Substitutions in a nanobody directed at a TusA family sulfurtransferase

Target, a sulfurtransferase TusA family protein from Haematospirillum: MNVYKKDHFIDIAGEVCPFTFVKIKILLDKVERGSTVRVRLSGADSIKNVPASVRSEGHLILSCHPENIGDPYGPHILTIEKQ

Starting nanobody: DVQLQASGGGSVQAGGSLRLSCVASQNIADFTLVGWYRQVPGSQRERVALITPVYLDYAGSVEGRFTISRDNAKNSIYLQMNNLKPEDSAVYYCRAVRDPTYWGQGTQVTVSS

In silico complex, binder last:
């Protein structure tokens, strides 16, 4: 649904630290400024720490919410705008 | 489709204040990011103040002087700009995100020394 830039998706719900953020960073380094990257992630540590790391790298968090509204502790979709 | 109407710009002397308003054509409660950017001719649009899902974000050059707020009951996003400086002169654009991004048409702010 990116009417302005390419949409990118990566599923890291099965990954463990430190590989979770590394894979996101590699993808963010390859995409154009303004592109949207959507990340499926799981686990309380990842849901807390991955957005903080993305912010720390200078990128913008557009949204972060449970994939299923009925499962608030399940996988989340994090939406990032490359800066 | 969401329309954003920016207003409140104008001319002001250095040290003065302005309040920008951005009114949305739809309810804004579910927008995950709202904010203000600014642009001078020949430059890229730059981030000024954002309300993101996880933090408030101010450009360093405006921190302590500008305050962003939102009023969901009025479908409005505001930027209070105090202690304005000539380098704050720009067209200010509001942004709202509900996948996709929506932009306002811009409102000119001119600060004279």
């Amino acid at each position: 649904m990116n009417v302005y830039k390419k949409d990118h998706f990566i599923d890291i719900a099965g990954e463990v630290c430190p590989f979770t953020f590394v894979k996101i960073k590699i993808l963010l380094d390859k995409v154009e400024r303004g592109s949207t990257v959507r990340v499926r992630l799981s686990g309380a540590d990842s849901i807390k720490n991955v957005p903080a790391s993305v912010r720390s790298e200078g990128h913008l968090i557009l949204s972060c919410h449970p994939e299923n509204i009925g499962d608030p502790y399940g996988p989340h979709i994090l939406t990032i705008e490359k800066q | 489709d969401v329309q954003l109407q920016a207003s409140g710009g104008g001319s002001v002397q250095a040290g003065g204040s302005l309040r920008l308003s951005c009114v949305a054509s739809q309810n804004i409660a579910d927008f995950t990011l709202v904010g203000w950017y600014r642009q001078v001719p020949g430059s890229q649009r730059e981030r000024v103040a954002l309300i993101t899902p996880v933090y408030l974000d101010y450009a360093g050059s405006v921190e302590g002087r500008f305050t962003i707020s939102r009023d969901n009951a009025k479908n409005s996003i505001y930027l209070q700009m105090n202690n304005l400086k000539p380098e704050d002169s720009a067209v200010y654009y509001c942004r709202a995100v509900r996948d996709p991004t929506y932009w306002g048409q811009g409102t000119q702010v001119t600060v004279s020394s």

The site centered on the target's L60–S63 strand, with R33, R38, R55 and E81 around it. The nanobody initially met it through all three CDRs and framework Q44. All structures and binding effects were computed, not measured. Numbering is sequential along each chain rather than by antibody convention, and every substitution is in the nanobody.

Candidate 1. P53Q with D99N was predicted to bind far better than the start. In CDR2, P53 had rested against the target's I61–S63; Q53 formed a backbone-to-backbone hydrogen bond with L62, plausibly because glutamine has the amide hydrogen that proline lacks. Neighboring T52 gained a hydrogen bond to the target's I61 backbone and contact with I61 and L62. N99 in CDR3 gave up a salt bridge to the target's R38, and CDR1 lost some contacts. Both substitutions were carried forward, their separate effects unresolved.

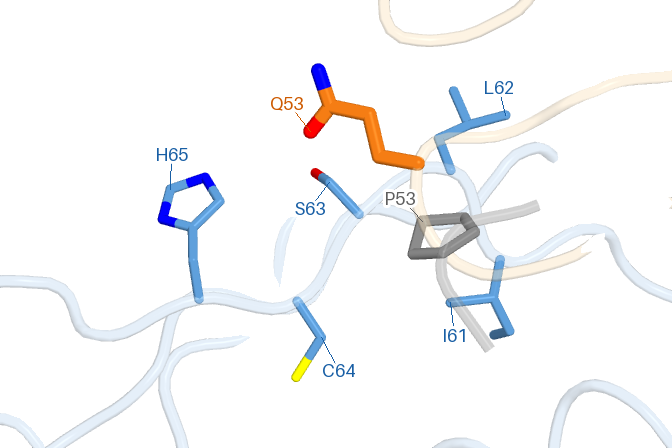
P53Q beside the target's I61–H65, with the old side chain gray, the new one orange and target residues blue. Here and below, any dashes link polar atoms that lie close in one sampled model; the text goes by what most predictions agree on, which may be fewer bonds.

Candidate 2. With L50H and Q53N, both in CDR2, predicted binding was greatly weakened relative to the best design so far. No reliable binding mode emerged. L50 had lain against the target's L60, which polar histidine may suit poorly, although shortening Q53 could also have contributed.

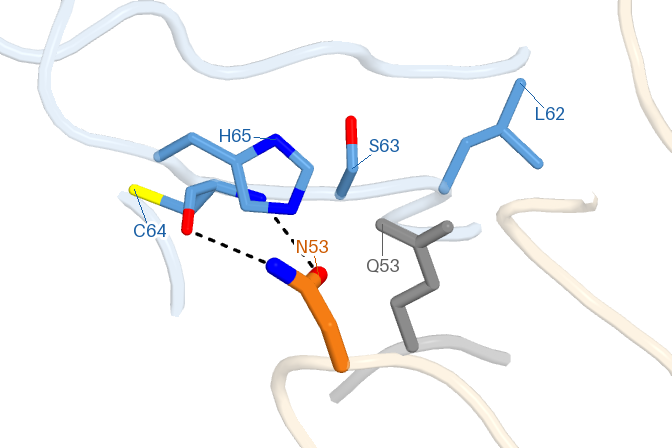
Q53N with the target's L62–H65.

Candidate 3. The modelled interface after L50V and D57Y was much less stable. Both CDR2 positions lost steady contact. Valine was probably too short to reach the target's L60, and uncharged tyrosine could not replace the salt bridge between D57 and the target's R55.

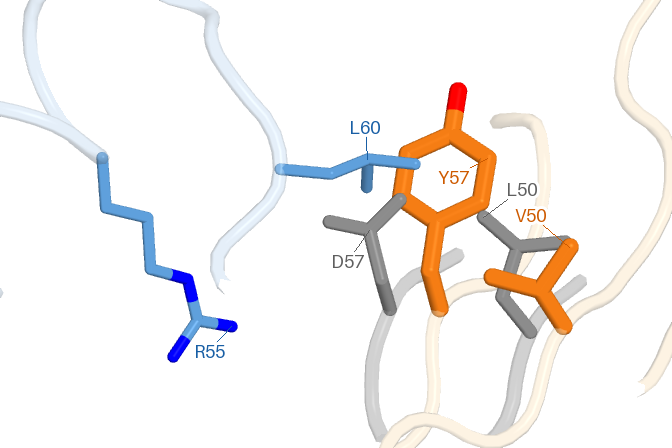
D57Y and L50V with the target's R55 and L60.

Candidate 4. T32L with Y55E gave a far worse predicted binder. CDR1 position 32 still touched the target's L62. In CDR2, Y55 had contacted the target's R55 and I61 and hydrogen-bonded to the I61 backbone; E55 kept only R55, now through a salt bridge. The nanobody's D57 lost its own bridge to that arginine, and T52 lost packing against I61, so the new charge pair apparently came at a high price.

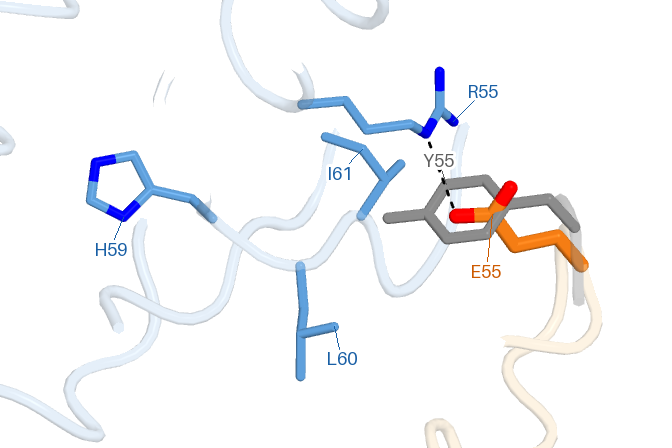
Y55E with the target's R55 and H59–I61.

Candidate 5. Y55G and R95A weakened predicted binding. The nanobody docked differently, and neither small residue held a steady contact. The tyrosine's interactions disappeared along with the salt bridge from R95 in CDR3 to the target's E81; either loss could have mattered.

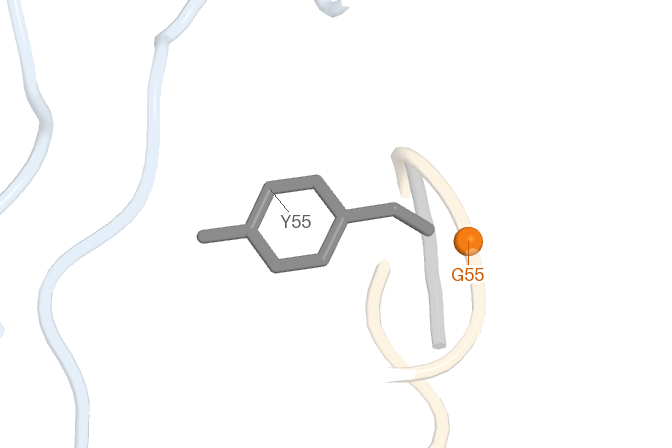
Y55G, with the old binder laid onto the new pose and no target residue near enough to draw.

Candidate 6. After L50Y and Y55A, the interface was expected to be far less stable. The complex could not be modelled with confidence. Tyrosine added bulk beside the target's L60, while alanine removed the ring that had touched its R55 and I61.

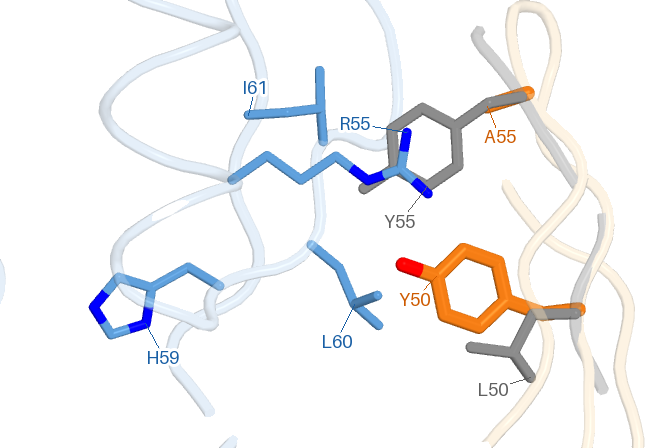
Y55A and L50Y, superposed on the earlier design's pose, with the target's R55 and H59–I61.

Candidate 7. L33F with R95E was predicted to bind far worse. Its placement was uncertain. Phenylalanine enlarged a CDR1 side chain that had met the target's L62, and glutamate put a probably repulsive negative charge where R95 had paired with the target's E81.

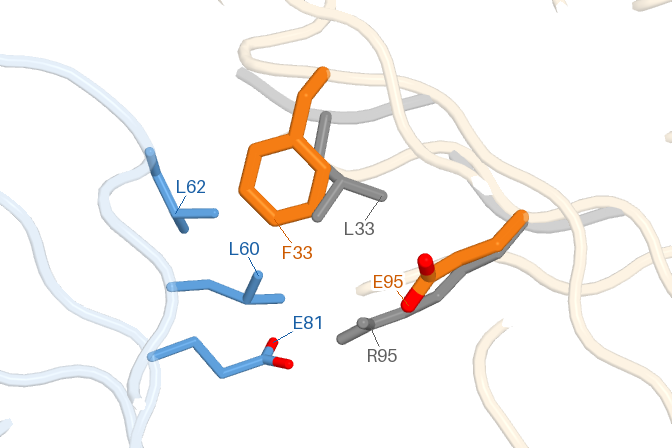
L33F and R95E, superposed on the earlier design's pose, with the target's L60, L62 and E81.

Candidate 8. Q53A and D57E lowered predicted binding relative to the best design so far. A53 retained the backbone bond to the target's L62 and contact with S63, showing that this bond did not require glutamine. E57 still bridged to the target's R55. These preserved contacts did not explain the decline.

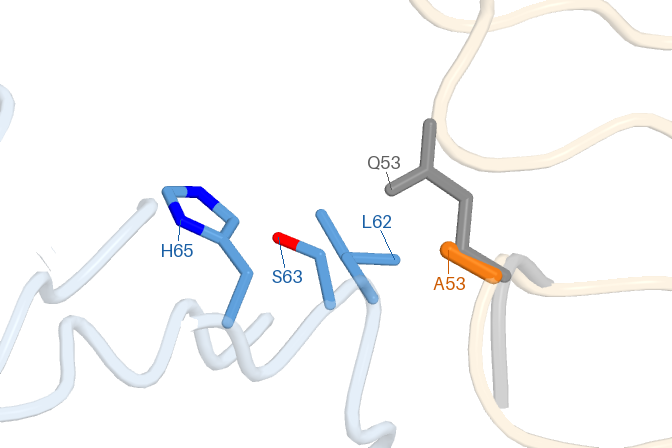
Q53A with the target's L62, S63 and H65.

Candidate 9. D30G with Y55E left the modelled interface much less stable. No dependable arrangement was found. D30 in CDR1 had made no steady target contact, so the lost tyrosine was the likelier cause, consistent with candidate 4, though glycine may also have loosened the loop.

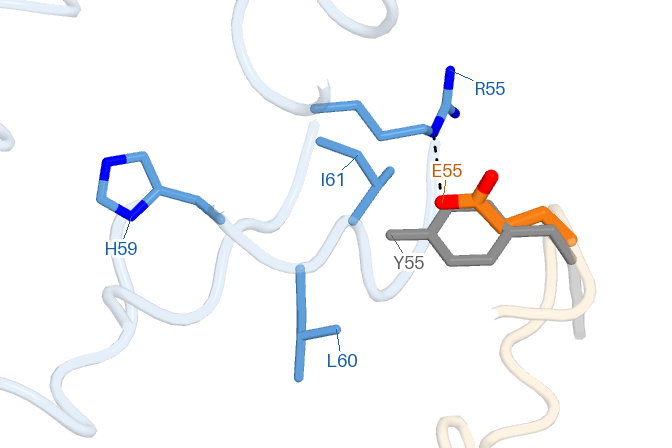
Y55E with the target's R55 and H59–I61.

Candidate 10. T52M with Q53M made a far poorer predicted binder. Its position on the target was unresolved. Both original residues had hydrogen-bonded to the target's backbone, at I61 and L62 respectively. Methionine, longer than threonine and lacking its hydroxyl, may have disrupted this close fit.

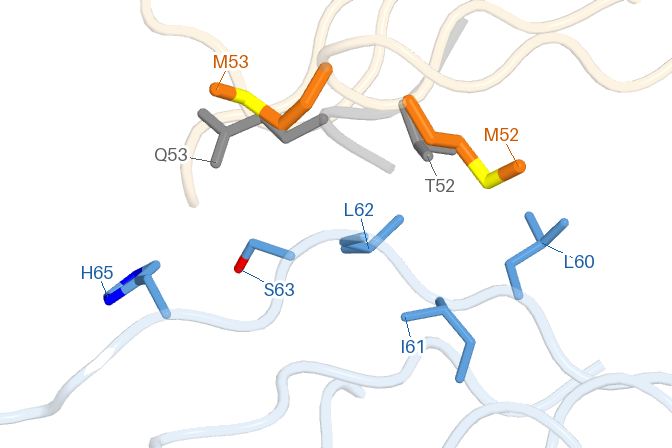
T52M and Q53M, superposed on the earlier design's pose, with the target's L60–S63 and H65.

Candidate 11. With L33V and R95M, predicted binding fell sharply. No convincing complex formed in the model. Valine shortened the side chain facing the target's L62, and methionine retained much of arginine's length without the charge that had complemented the target's E81.

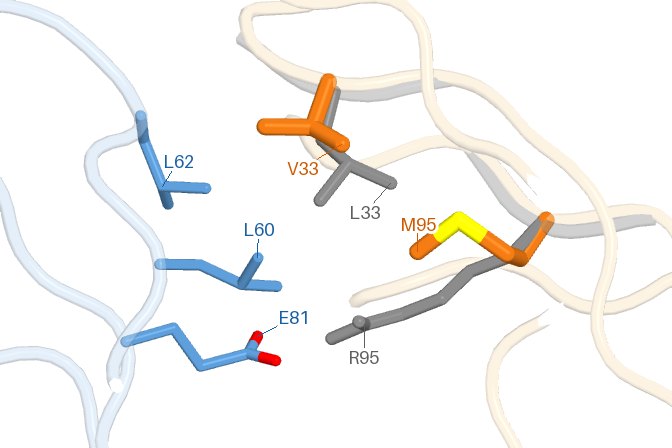
L33V and R95M, superposed on the earlier design's pose, with the target's L60, L62 and E81.

Candidate 12. The interface after V54W and R95K was predicted to be far less stable. The docking was unreliable. Tryptophan may have crowded the target's I61 and S63, where V54 of CDR2 had fitted. Lysine kept the positive charge, but may have lacked arginine's reach and geometry for the target's E81.

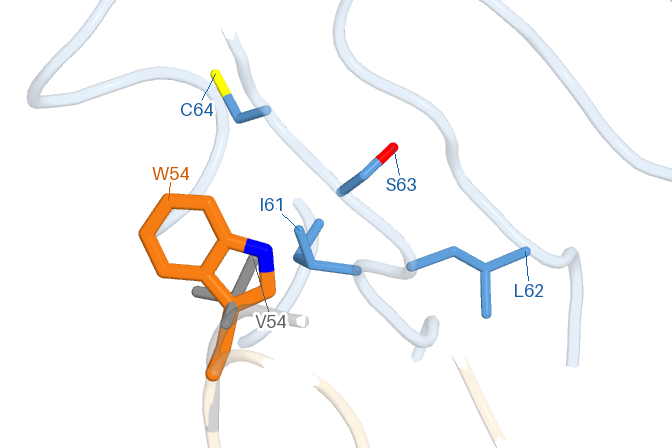
V54W with the target's I61–C64.

Candidate 13. T32L with L56I was predicted to be a better binder. Position 32 touched the target's L62 before and after, and position 56 in CDR2 still only grazed the target's R55, so the contacts offered no clear explanation. Leucine may have matched the nonpolar L62 better than threonine did. Its tolerance here also pointed to Y55E as the likely problem in candidate 4. Both substitutions were retained.

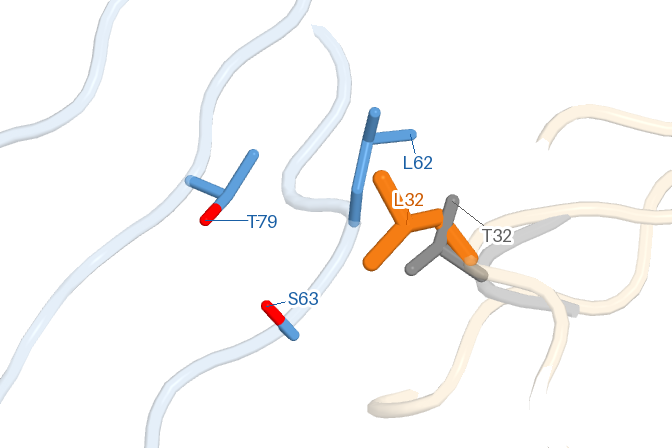
T32L with the target's L62, S63 and T79.

Candidate 14. V97K and N99S, both in CDR3, improved predicted binding over the best design so far. V97 had lacked steady contact, whereas K97 lay against the target's L62, presumably through its long hydrocarbon stem. S99 lost the hydrogen bond that N99 had by then formed with the target's D7, while framework R47 gained one to the target's Q83. The pair was carried forward.

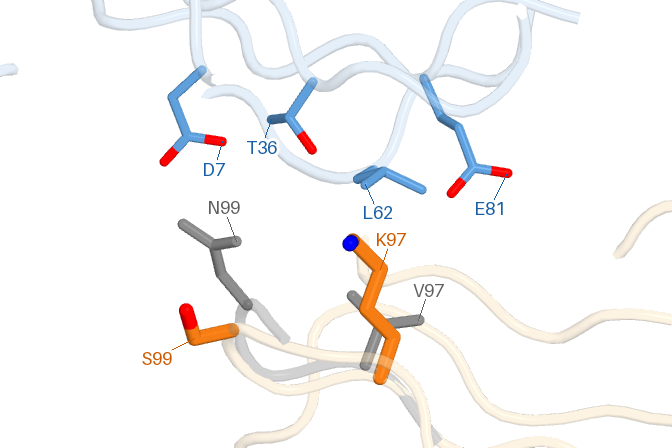
V97K and N99S with the target's D7, T36, L62 and E81.

Candidate 15. L33F and L50Y made the modelled interface less stable. F33 kept contact with the target's L62 and added L60, which Y50 also touched, but framework Q44 lost its hydrogen bond to the target's R33. The larger rings may have shifted the nanobody enough to outweigh the added contact.

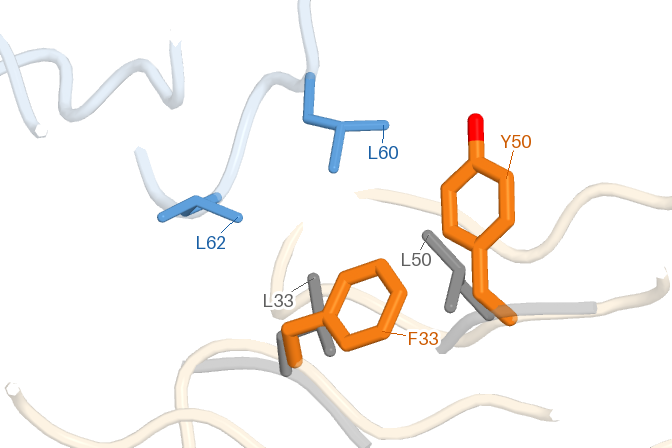
L33F and L50Y with the target's L60 and L62.

Candidate 16. V54E with I56L was predicted to be a roughly neutral change. E54 preserved contact with the target's I61 and S63 and reached C64, hydrogen-bonding to its backbone. Restored L56 remained marginal to the target's R55. The cost of partly burying a charge may have offset the new bond, or the substitutions may have cancelled each other. Neither was kept.

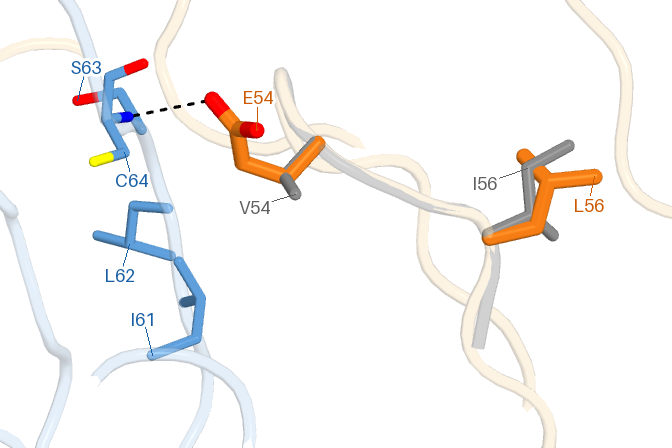
V54E and I56L with the target's I61–C64.

The best design overall was candidate 14, carrying T32L, P53Q, L56I, V97K and D99S. It had a confidently modelled interface and was predicted to bind far better than the start.

Final nanobody: DVQLQASGGGSVQAGGSLRLSCVASQNIADFLLVGWYRQVPGSQRERVALITQVYIDYAGSVEGRFTISRDNAKNSIYLQMNNLKPEDSAVYYCRAKRSPTYWGQGTQVTVSS

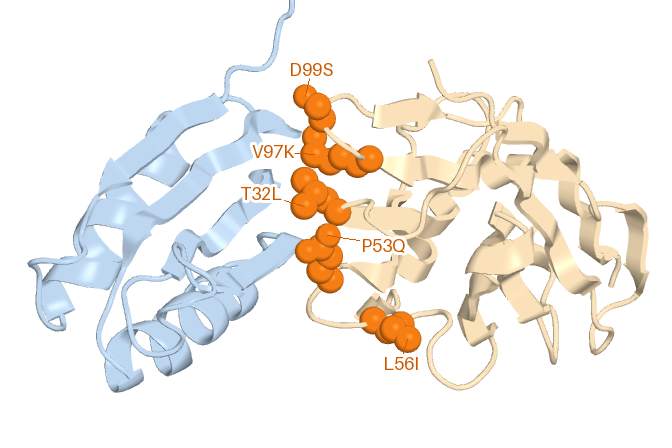
The final complex, with the target pale blue, the nanobody pale orange and side chains differing from the start as orange spheres.

The predictions favored a binder that engaged the backbone of the target's L60–S63 strand and covered its nonpolar side chains. Nanobody T52, Q53 and Y55 supplied the backbone-directed hydrogen bonds, with position 53 apparently best as a non-proline residue. Aliphatic surfaces from L32, L33 and K97 covered the target's L62, L50 met L60, and V54 met I61 and S63. Around this core, nanobody D57 and R95 paired with the target's R55 and E81, while Q44 and R47 hydrogen-bonded to its R33 and Q83.

Predicted binding declined in every candidate that replaced nanobody L33, L50, T52, Y55, D57 or R95, even conservatively. Because substitutions came in pairs, these individual preferences remain inferences. The predictions favored keeping leucines at 33 and 50, threonine at 52, tyrosine at 55 and both salt bridges, while avoiding added aromatic bulk at 33, 50 and 54.